# Reading a nanobody interface on bacterial HPr, swap by swap

The target is phosphocarrier protein HPr from bacteria, a small protein that relays phosphate in the sugar-uptake phosphotransferase system. The binder is a nanobody, a single antibody domain with three variable loops (CDR1 to CDR3) on a framework.

Target (HPr): MSYTFEAVIKNKLGIHARIAALLVKTVNKYDAEAYIVFHGDKVNIKHLIDVISLSITQNSVVEINIYGKEAAQCSEELQQLIENSFGEMS

Starting nanobody: QVQLQESGGGLVQPGGSLRLSCAASGSISNLKKQGWYRQVPGKERELVATIVTEINKMFADSARGRFTISRGNAKNTVYLQMNNLKPEDTAVYYCWSALEDRIGRRTWGQGTQVTVSS

Folding the sequences together gives this model.
Amino acid sequence: MSYTFEAVIKNKLGIHARIAALLVKTVNKYDAEAYIVFHGDKVNIKHLIDVISLSITQNSVVEINIYGKEAAQCSEELQQLIENSFGEMS
Amino acid sequence: QVQLQESGGGLVQPGGSLRLSCAASGSISNLKKQGWYRQVPGKERELVATIVTEINKMFADSARGRFTISRGNAKNTVYLQMNNLKPEDTAVYYCWSALEDRIGRRTWGQGTQVTVSS
């Protein structure tokens, strides 16, 4: 199973250390692999330093690719987190 | 309460197109997420597409590039445009809607059959 979605990063601080750690934690709940794509760079979400290095800021559009046995469930939770601004101020 | 009714299913040849519609009624102003599942008898249902905003759309990669999802005005209708249909797309298609981003709080339609065969 594999899924792809686009989303707008809405929280004011963008993808910083807390958000990168939250993304890793979320993907680890599932039998799945997830990648974030930004400005032509594709990074495994579990590689926290690489995710931070993408320098994704507020209002950036990202693409998320997910595959694995539980890719649908992982995708839905990732989509929810991003739409809820990771519980941070927008 | 939200009530959903699918339409637009039918029999189509491989390479053909169908447009599914999902009419929503009731308390629809707070819908956050809408989409489509499909199910082949004897298999687990598959999430096909989700729409949250005009940018935030998710597709199963088996459908990506061939299917598009959109909403009508005021969130009362969701469309699934299915192009270049394949026999593997044969299934019952269910629309769903959610007020919150939780799987267990989804409202489901009754389904519409899509059959792709020569």

Numbering is sequential along each chain shown, so the nanobody positions don't follow an antibody scheme.

## The site

The nanobody sits across two neighbouring surfaces of HPr. One is a helix face with S75, E76, Q79, Q80 and E83, which is mostly polar and carries negative charge. The other is strand edge and surface, with S2 to V8 plus E63.

In the starting model, CDR2 bridges the two. Binder V52 rests against target Q79 and E83, binder N56 hydrogen-bonds to the same pair, and binder F59 pairs backbone to backbone with target T4. Framework residues help: binder D61 pairs with target S2, and binder R64 forms a salt bridge with target E63. From CDR3, binder R106 forms another with target E76.

Everything here, poses and binding effects alike, is judged in silico by a model's scoring of the interface; nothing has been measured. Each mutant is compared with the running best, which changes only when a swap is predicted to improve it.

## V52→R

Computed V52→R vs. the running best: strongly negative for predicted binding. V52 is in CDR2, where its small hydrophobic side chain lies against target Q79 and E83. With arginine there, the model can't place the complex with any confidence, so there are no new contacts to trust. Arginine's positive charge might look welcome beside E83, but its length and charge probably don't suit a spot filled by a compact, nonpolar side chain. V52 stays.

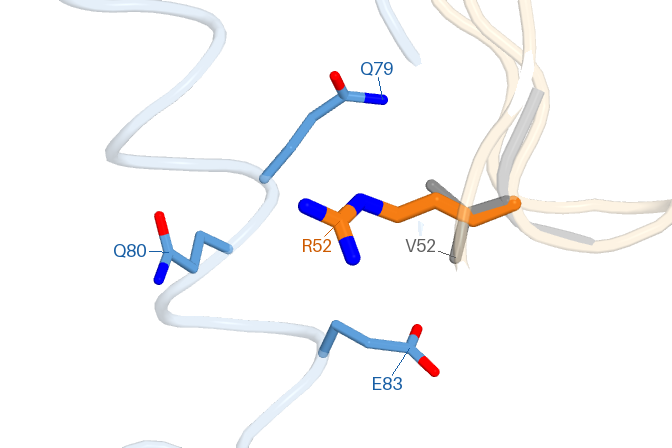
V52→R in close-up, with the old side chain in gray, the new one in orange and target residues Q79, Q80 and E83 in blue. Only one of the repeated predictions is pictured each time, with dashes for its possible hydrogen bonds; the text goes by what most predictions agree on, which may be fewer bonds.

## F59→L

Effect of F59→L on target engagement: reduced relative to the running best, by prediction. F59 is at the far end of CDR2, beside the target's strand. Its backbone pairing with target T4 survives in the leucine mutant, and binder K33 even gains a hydrogen bond to the backbone of target E76. The listed contacts therefore don't account for the drop. Losing the larger aromatic side chain may be part of it. F59 stays.

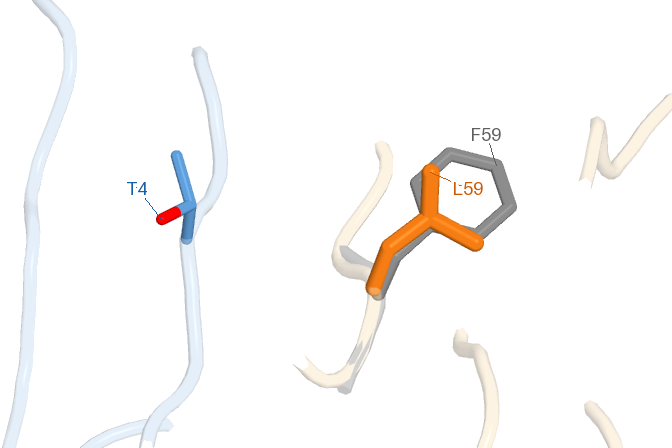
F59→L in close-up, with target residue T4.

## I103→L

Once I103→L is in the sequence, affinity is predicted to be higher. Position 103 is in CDR3, where isoleucine only grazes target E76. The leucine has no lasting contact with the target at all, so the contacts don't explain the gain. The two side chains are also close relatives, equal in size and both hydrophobic, which is a reason to hold this result loosely. L103 joins the running best.

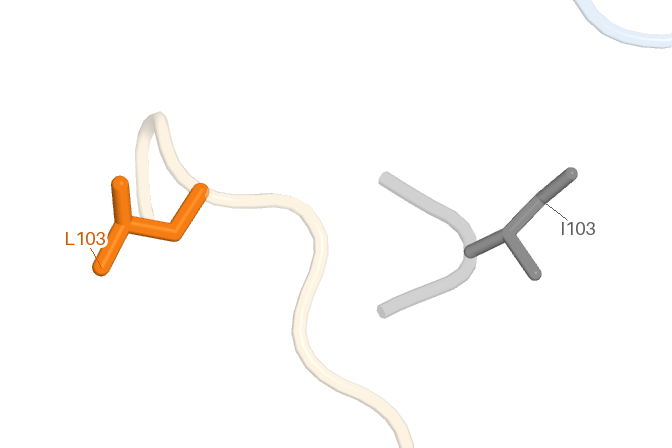
I103→L in close-up, with the old binder laid onto the new pose and no target residue near enough to be drawn.

## V52→A

Computed V52→A vs. the running best: strongly negative for predicted binding. This is the CDR2 position beside target Q79 and E83 again, now with a smaller side chain instead of a larger one. The modelled complex again has no dependable placement. Alanine is still nonpolar, so the likely problem is size: it has less surface to offer the two target side chains. V52 stays.

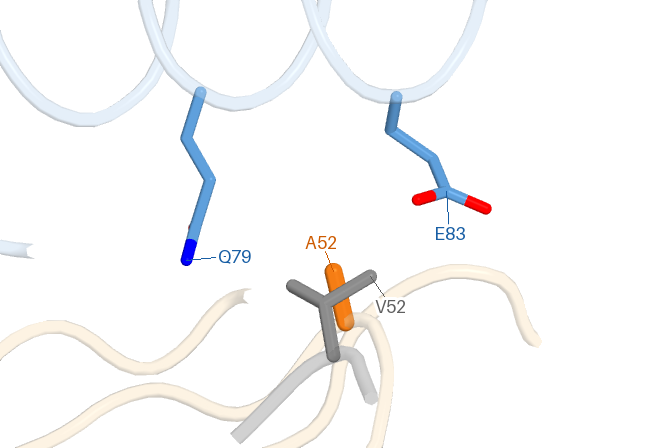
V52→A in close-up, with target residues Q79 and E83.

## K33→M

Effect of K33→M on target engagement: greatly improved relative to the running best, by prediction. K33 is in CDR1, over the target's helix, where it makes only glancing contact with E76, Q79 and Q80. Methionine settles firmly against Q79 and Q80. Nearby, binder T50 now touches Q79, while binder N56 trades its packing against Q79 for packing against A7.

A lysine near E76 sounds sensible on charge grounds, but the model shows no salt bridge there. A long, uncharged side chain probably does better lying along the glutamines. M33 joins the running best.

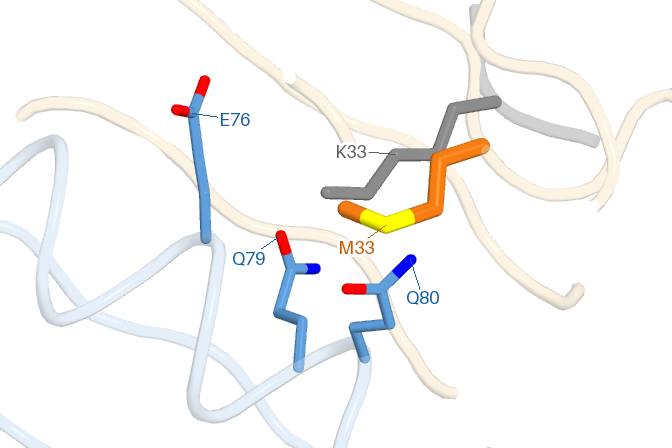
K33→M in close-up, with target residues E76, Q79 and Q80.

## L103→I

Once L103→I is in the sequence, affinity is predicted to be roughly unchanged. This reverses the earlier CDR3 swap, now with M33 present. In this context both leucine and isoleucine lie against target E76, so the contact is the same either way. That fits two hydrophobic side chains of equal size, and it suggests leucine's earlier advantage is small or depends on context. The running best keeps L103.

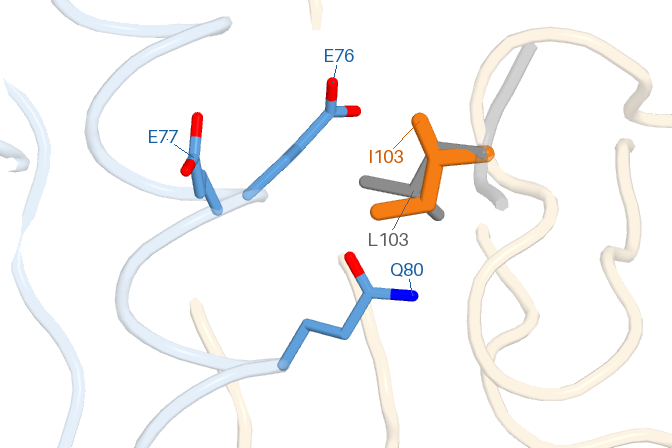
L103→I in close-up, with target residues E76, E77 and Q80.

## V52→S

Computed V52→S vs. the running best: negative for predicted binding. Serine swaps valine's packing against target Q79 and E83 for a hydrogen bond and contact with E83 alone. The surroundings shift too. Binder T50 and N56 gain new hydrogen bonds, to Q79 and to the backbone of V8, and binder K57 pairs with the backbone of E6. Against that, N56 loses its hydrogen bond to Q79 and binder I55 loses its contact with E6.

More hydrogen bonds don't mean a better prediction here. Serine is small and polar, and probably can't replace valine's hydrophobic contact. V52 stays.

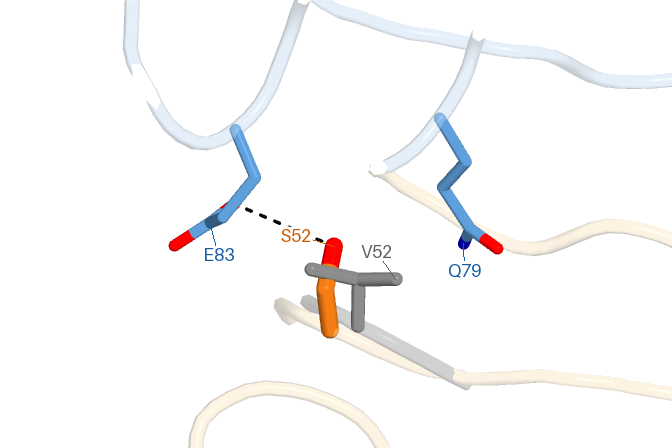
V52→S in close-up, with target residues Q79 and E83.

## R106→P

Effect of R106→P on target engagement: greatly reduced relative to the running best, by prediction. R106 is in CDR3, and its positive charge forms a salt bridge with target E76. Proline has no charge to offer, and the model no longer finds a pose it trusts. Losing the charge pair is the likeliest reason. R106 stays.

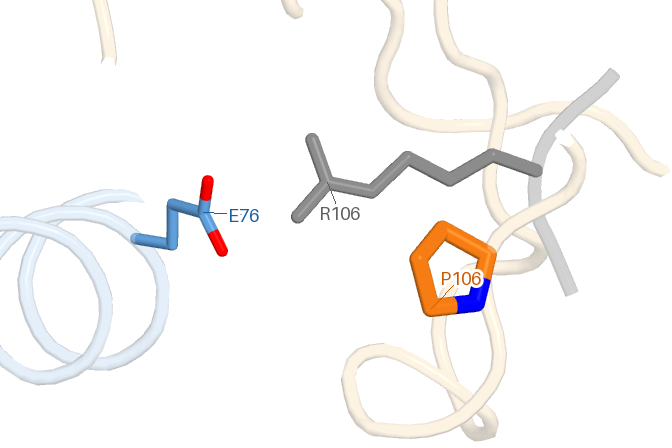
R106→P in close-up, with target residue E76.

## V52→P

Once V52→P is in the sequence, affinity is predicted to be much lower. Unlike the other replacements tried here, proline keeps both of valine's contacts, with target Q79 and E83. The losses are elsewhere: binder F59 no longer pairs with the backbone of target T4, and binder I55 drops E6. Proline's rigid backbone may disturb CDR2 beyond its own position. V52 stays.

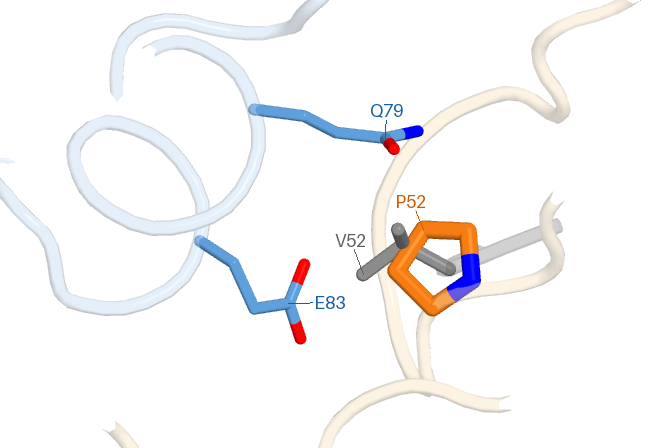
V52→P in close-up, with target residues Q79 and E83.

## I28→T

Computed I28→T vs. the running best: about flat for predicted binding. I28 is in CDR1 but has no lasting contact with HPr, and neither does threonine. The small changes are at other positions: binder M33 picks up target E76, and binder N56 lets go of A7. A side chain that doesn't reach the target probably has little direct say in binding. I28 stays.

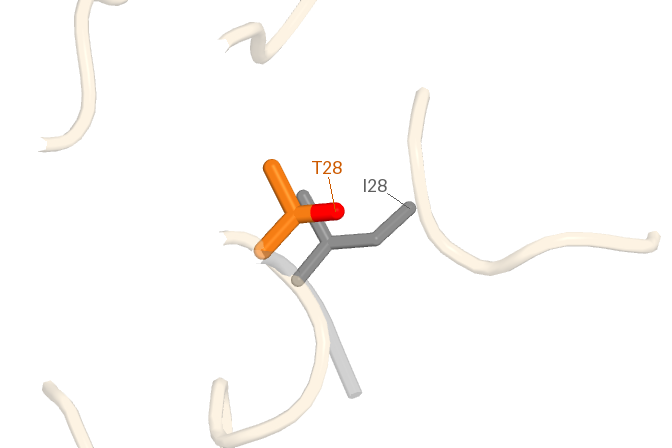
I28→T in close-up, with no target residue near enough to be drawn.

## F59→P

Effect of F59→P on target engagement: greatly reduced relative to the running best, by prediction. F59's backbone pairs with target T4, and this time the modelled pose falls apart as a reliable prediction. Proline lacks the backbone N–H that other residues have, so it is a poor fit for strand-like pairing. Leucine, which keeps the pairing, is also predicted to be worse, but less severely. F59 stays.

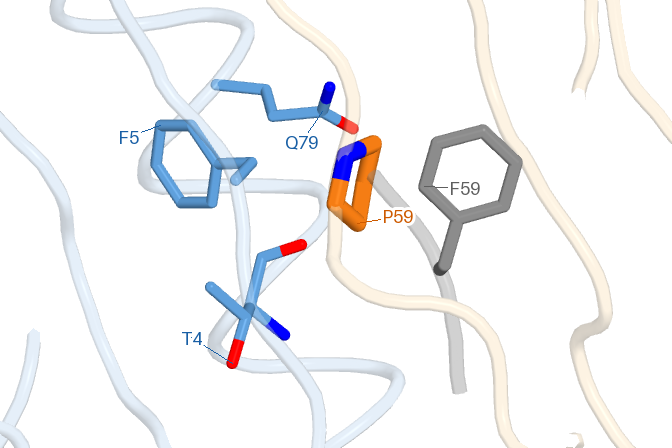
F59→P in close-up, with the mutant laid onto the earlier design's pose and target residues T4, F5 and Q79.

## T50→K

Once T50→K is in the sequence, affinity is predicted to be much lower. T50 is at the start of CDR2, where its short side chain touches target Q79. The lysine mutant gives no placement worth relying on. A long, charged side chain is probably too much for this close-fitting spot, even with acidic residues in the neighbourhood. T50 stays.

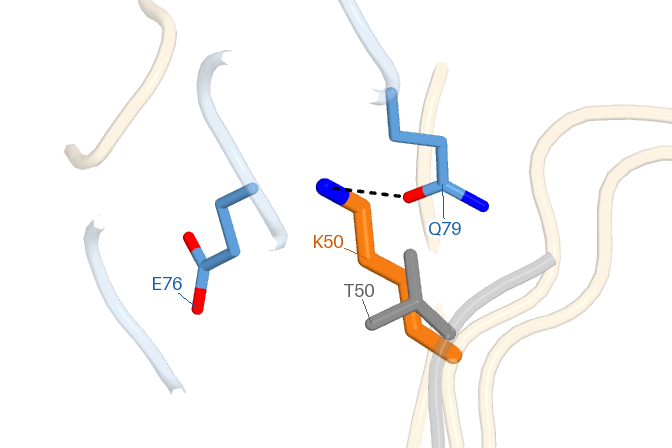
T50→K in close-up, with target residues E76 and Q79.

## R106→V

Computed R106→V vs. the running best: strongly negative for predicted binding. Valine, like proline, can't form the salt bridge to target E76, and the model again loses confidence in the complex. Since valine doesn't have proline's backbone restriction, the missing charge is the simpler explanation for both. R106 stays.

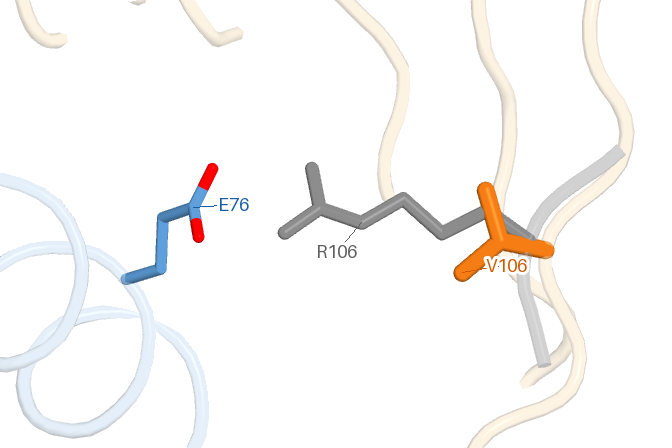
R106→V in close-up, with the mutant laid onto the earlier design's pose and target residue E76.

## R102→K

Effect of R102→K on target engagement: comparable to the running best, by prediction. R102 is in CDR3 at the margin of the interface, where it just reaches target Q80. Lysine does the same and carries the same positive charge, so little changes. R102 stays.

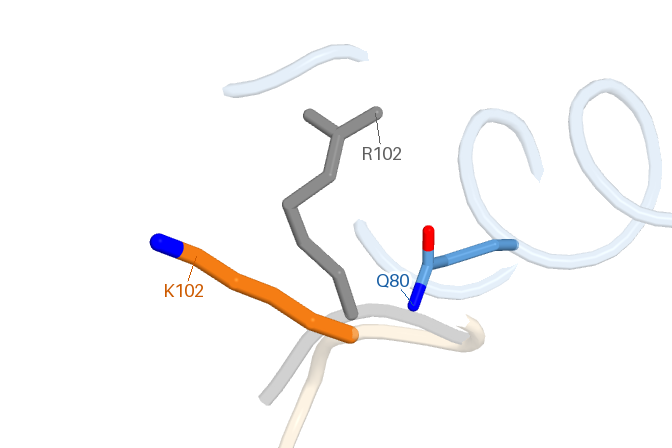
R102→K in close-up, with target residue Q80.

## N56→Y

Once N56→Y is in the sequence, affinity is predicted to be much lower. N56 sits in CDR2 between the target's two surfaces, touching A7 and hydrogen-bonding to Q79. With tyrosine, no believable pose emerges. Tyrosine can still form hydrogen bonds, so its bulk is the likelier obstacle. N56 stays.

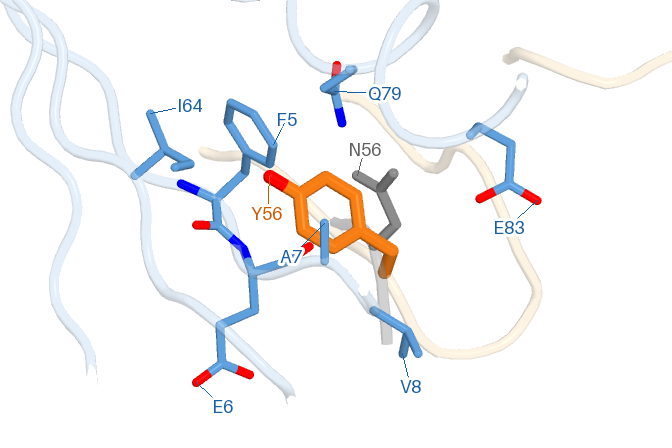
N56→Y in close-up, with the mutant laid onto the earlier design's pose and target residues F5, E6, A7, V8, I64, Q79 and E83.

## N56→L

Computed N56→L vs. the running best: strongly negative for predicted binding. Leucine is much closer to asparagine in size than tyrosine is, yet the pose is just as unreliable. What leucine lacks is any polar group to replace the hydrogen bond to target Q79, and that is probably what hurts. N56 stays.

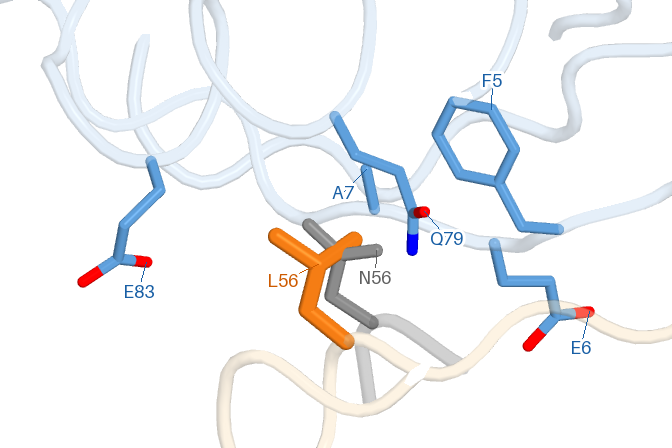
N56→L in close-up, with target residues F5, E6, A7, Q79 and E83.

## M58→L

Effect of M58→L on target engagement: improved relative to the running best, by prediction. M58 is in CDR2, against target Y3, F5, S75, E76 and Q79. Leucine keeps all of these except E76, which binder M33 now touches instead. Binder N56 also gains packing against Q79 and a hydrogen bond to its backbone. Leucine is hydrophobic like methionine but more compact, which may let the neighbours settle better. L58 joins the running best.

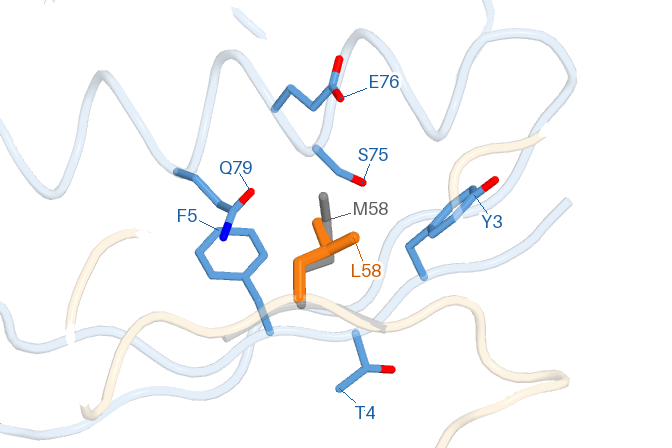
M58→L in close-up, with target residues Y3, T4, F5, S75, E76 and Q79.

## The overall best

The best design carries K33→M, M58→L and I103→L. It is predicted to bind far better than the starting nanobody, with a confidently modelled interface.

Final nanobody: QVQLQESGGGLVQPGGSLRLSCAASGSISNLKMQGWYRQVPGKERELVATIVTEINKLFADSARGRFTISRGNAKNTVYLQMNNLKPEDTAVYYCWSALEDRLGRRTWGQGTQVTVSS

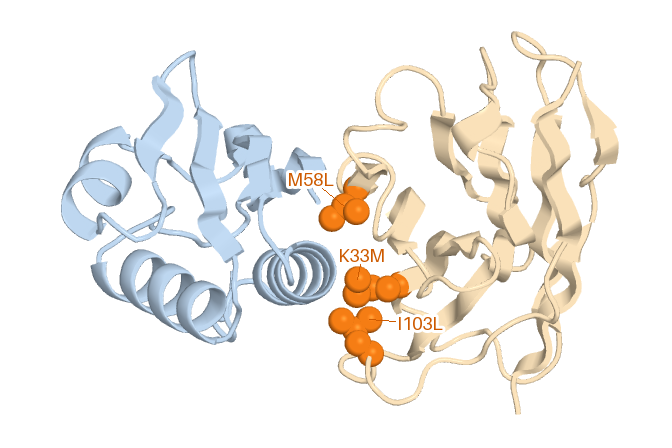
The whole final complex, with the target in pale blue, the binder in pale orange and the side chains that differ from the start as orange spheres.

## What this target wants from a binder

Over the helix, the predictions favor a long, uncharged side chain at 33, lying against E76, Q79 and Q80. Position 52 wants valine: arginine, alanine, serine and proline are all predicted to be worse, even where contacts or hydrogen bonds remain. Position 50 favors a small threonine over lysine, and 56 favors asparagine, which is compact and able to hydrogen-bond with Q79.

Along the strand, 58 favors a compact hydrophobic side chain against Y3 and F5. Position 59 favors phenylalanine, and proline is best avoided there. At 106, the predictions favor arginine, whose positive charge meets E76; lysine is untested there.

Other positions look more forgiving. Leucine and isoleucine at 103 are nearly interchangeable once M33 is present, and the single swaps tried at 28 and 102 change little. Binder Y37, L47, D61 and R64 also make contacts in the final model, but no swap tests them, so keeping them is a cautious default, not a demonstrated need.

The broader lesson is that acidic residues on a target don't make every nearby positive charge useful. Here the predictions favor arginine at 106, where it forms a salt bridge, but not lysine at 33 or 50, or arginine at 52.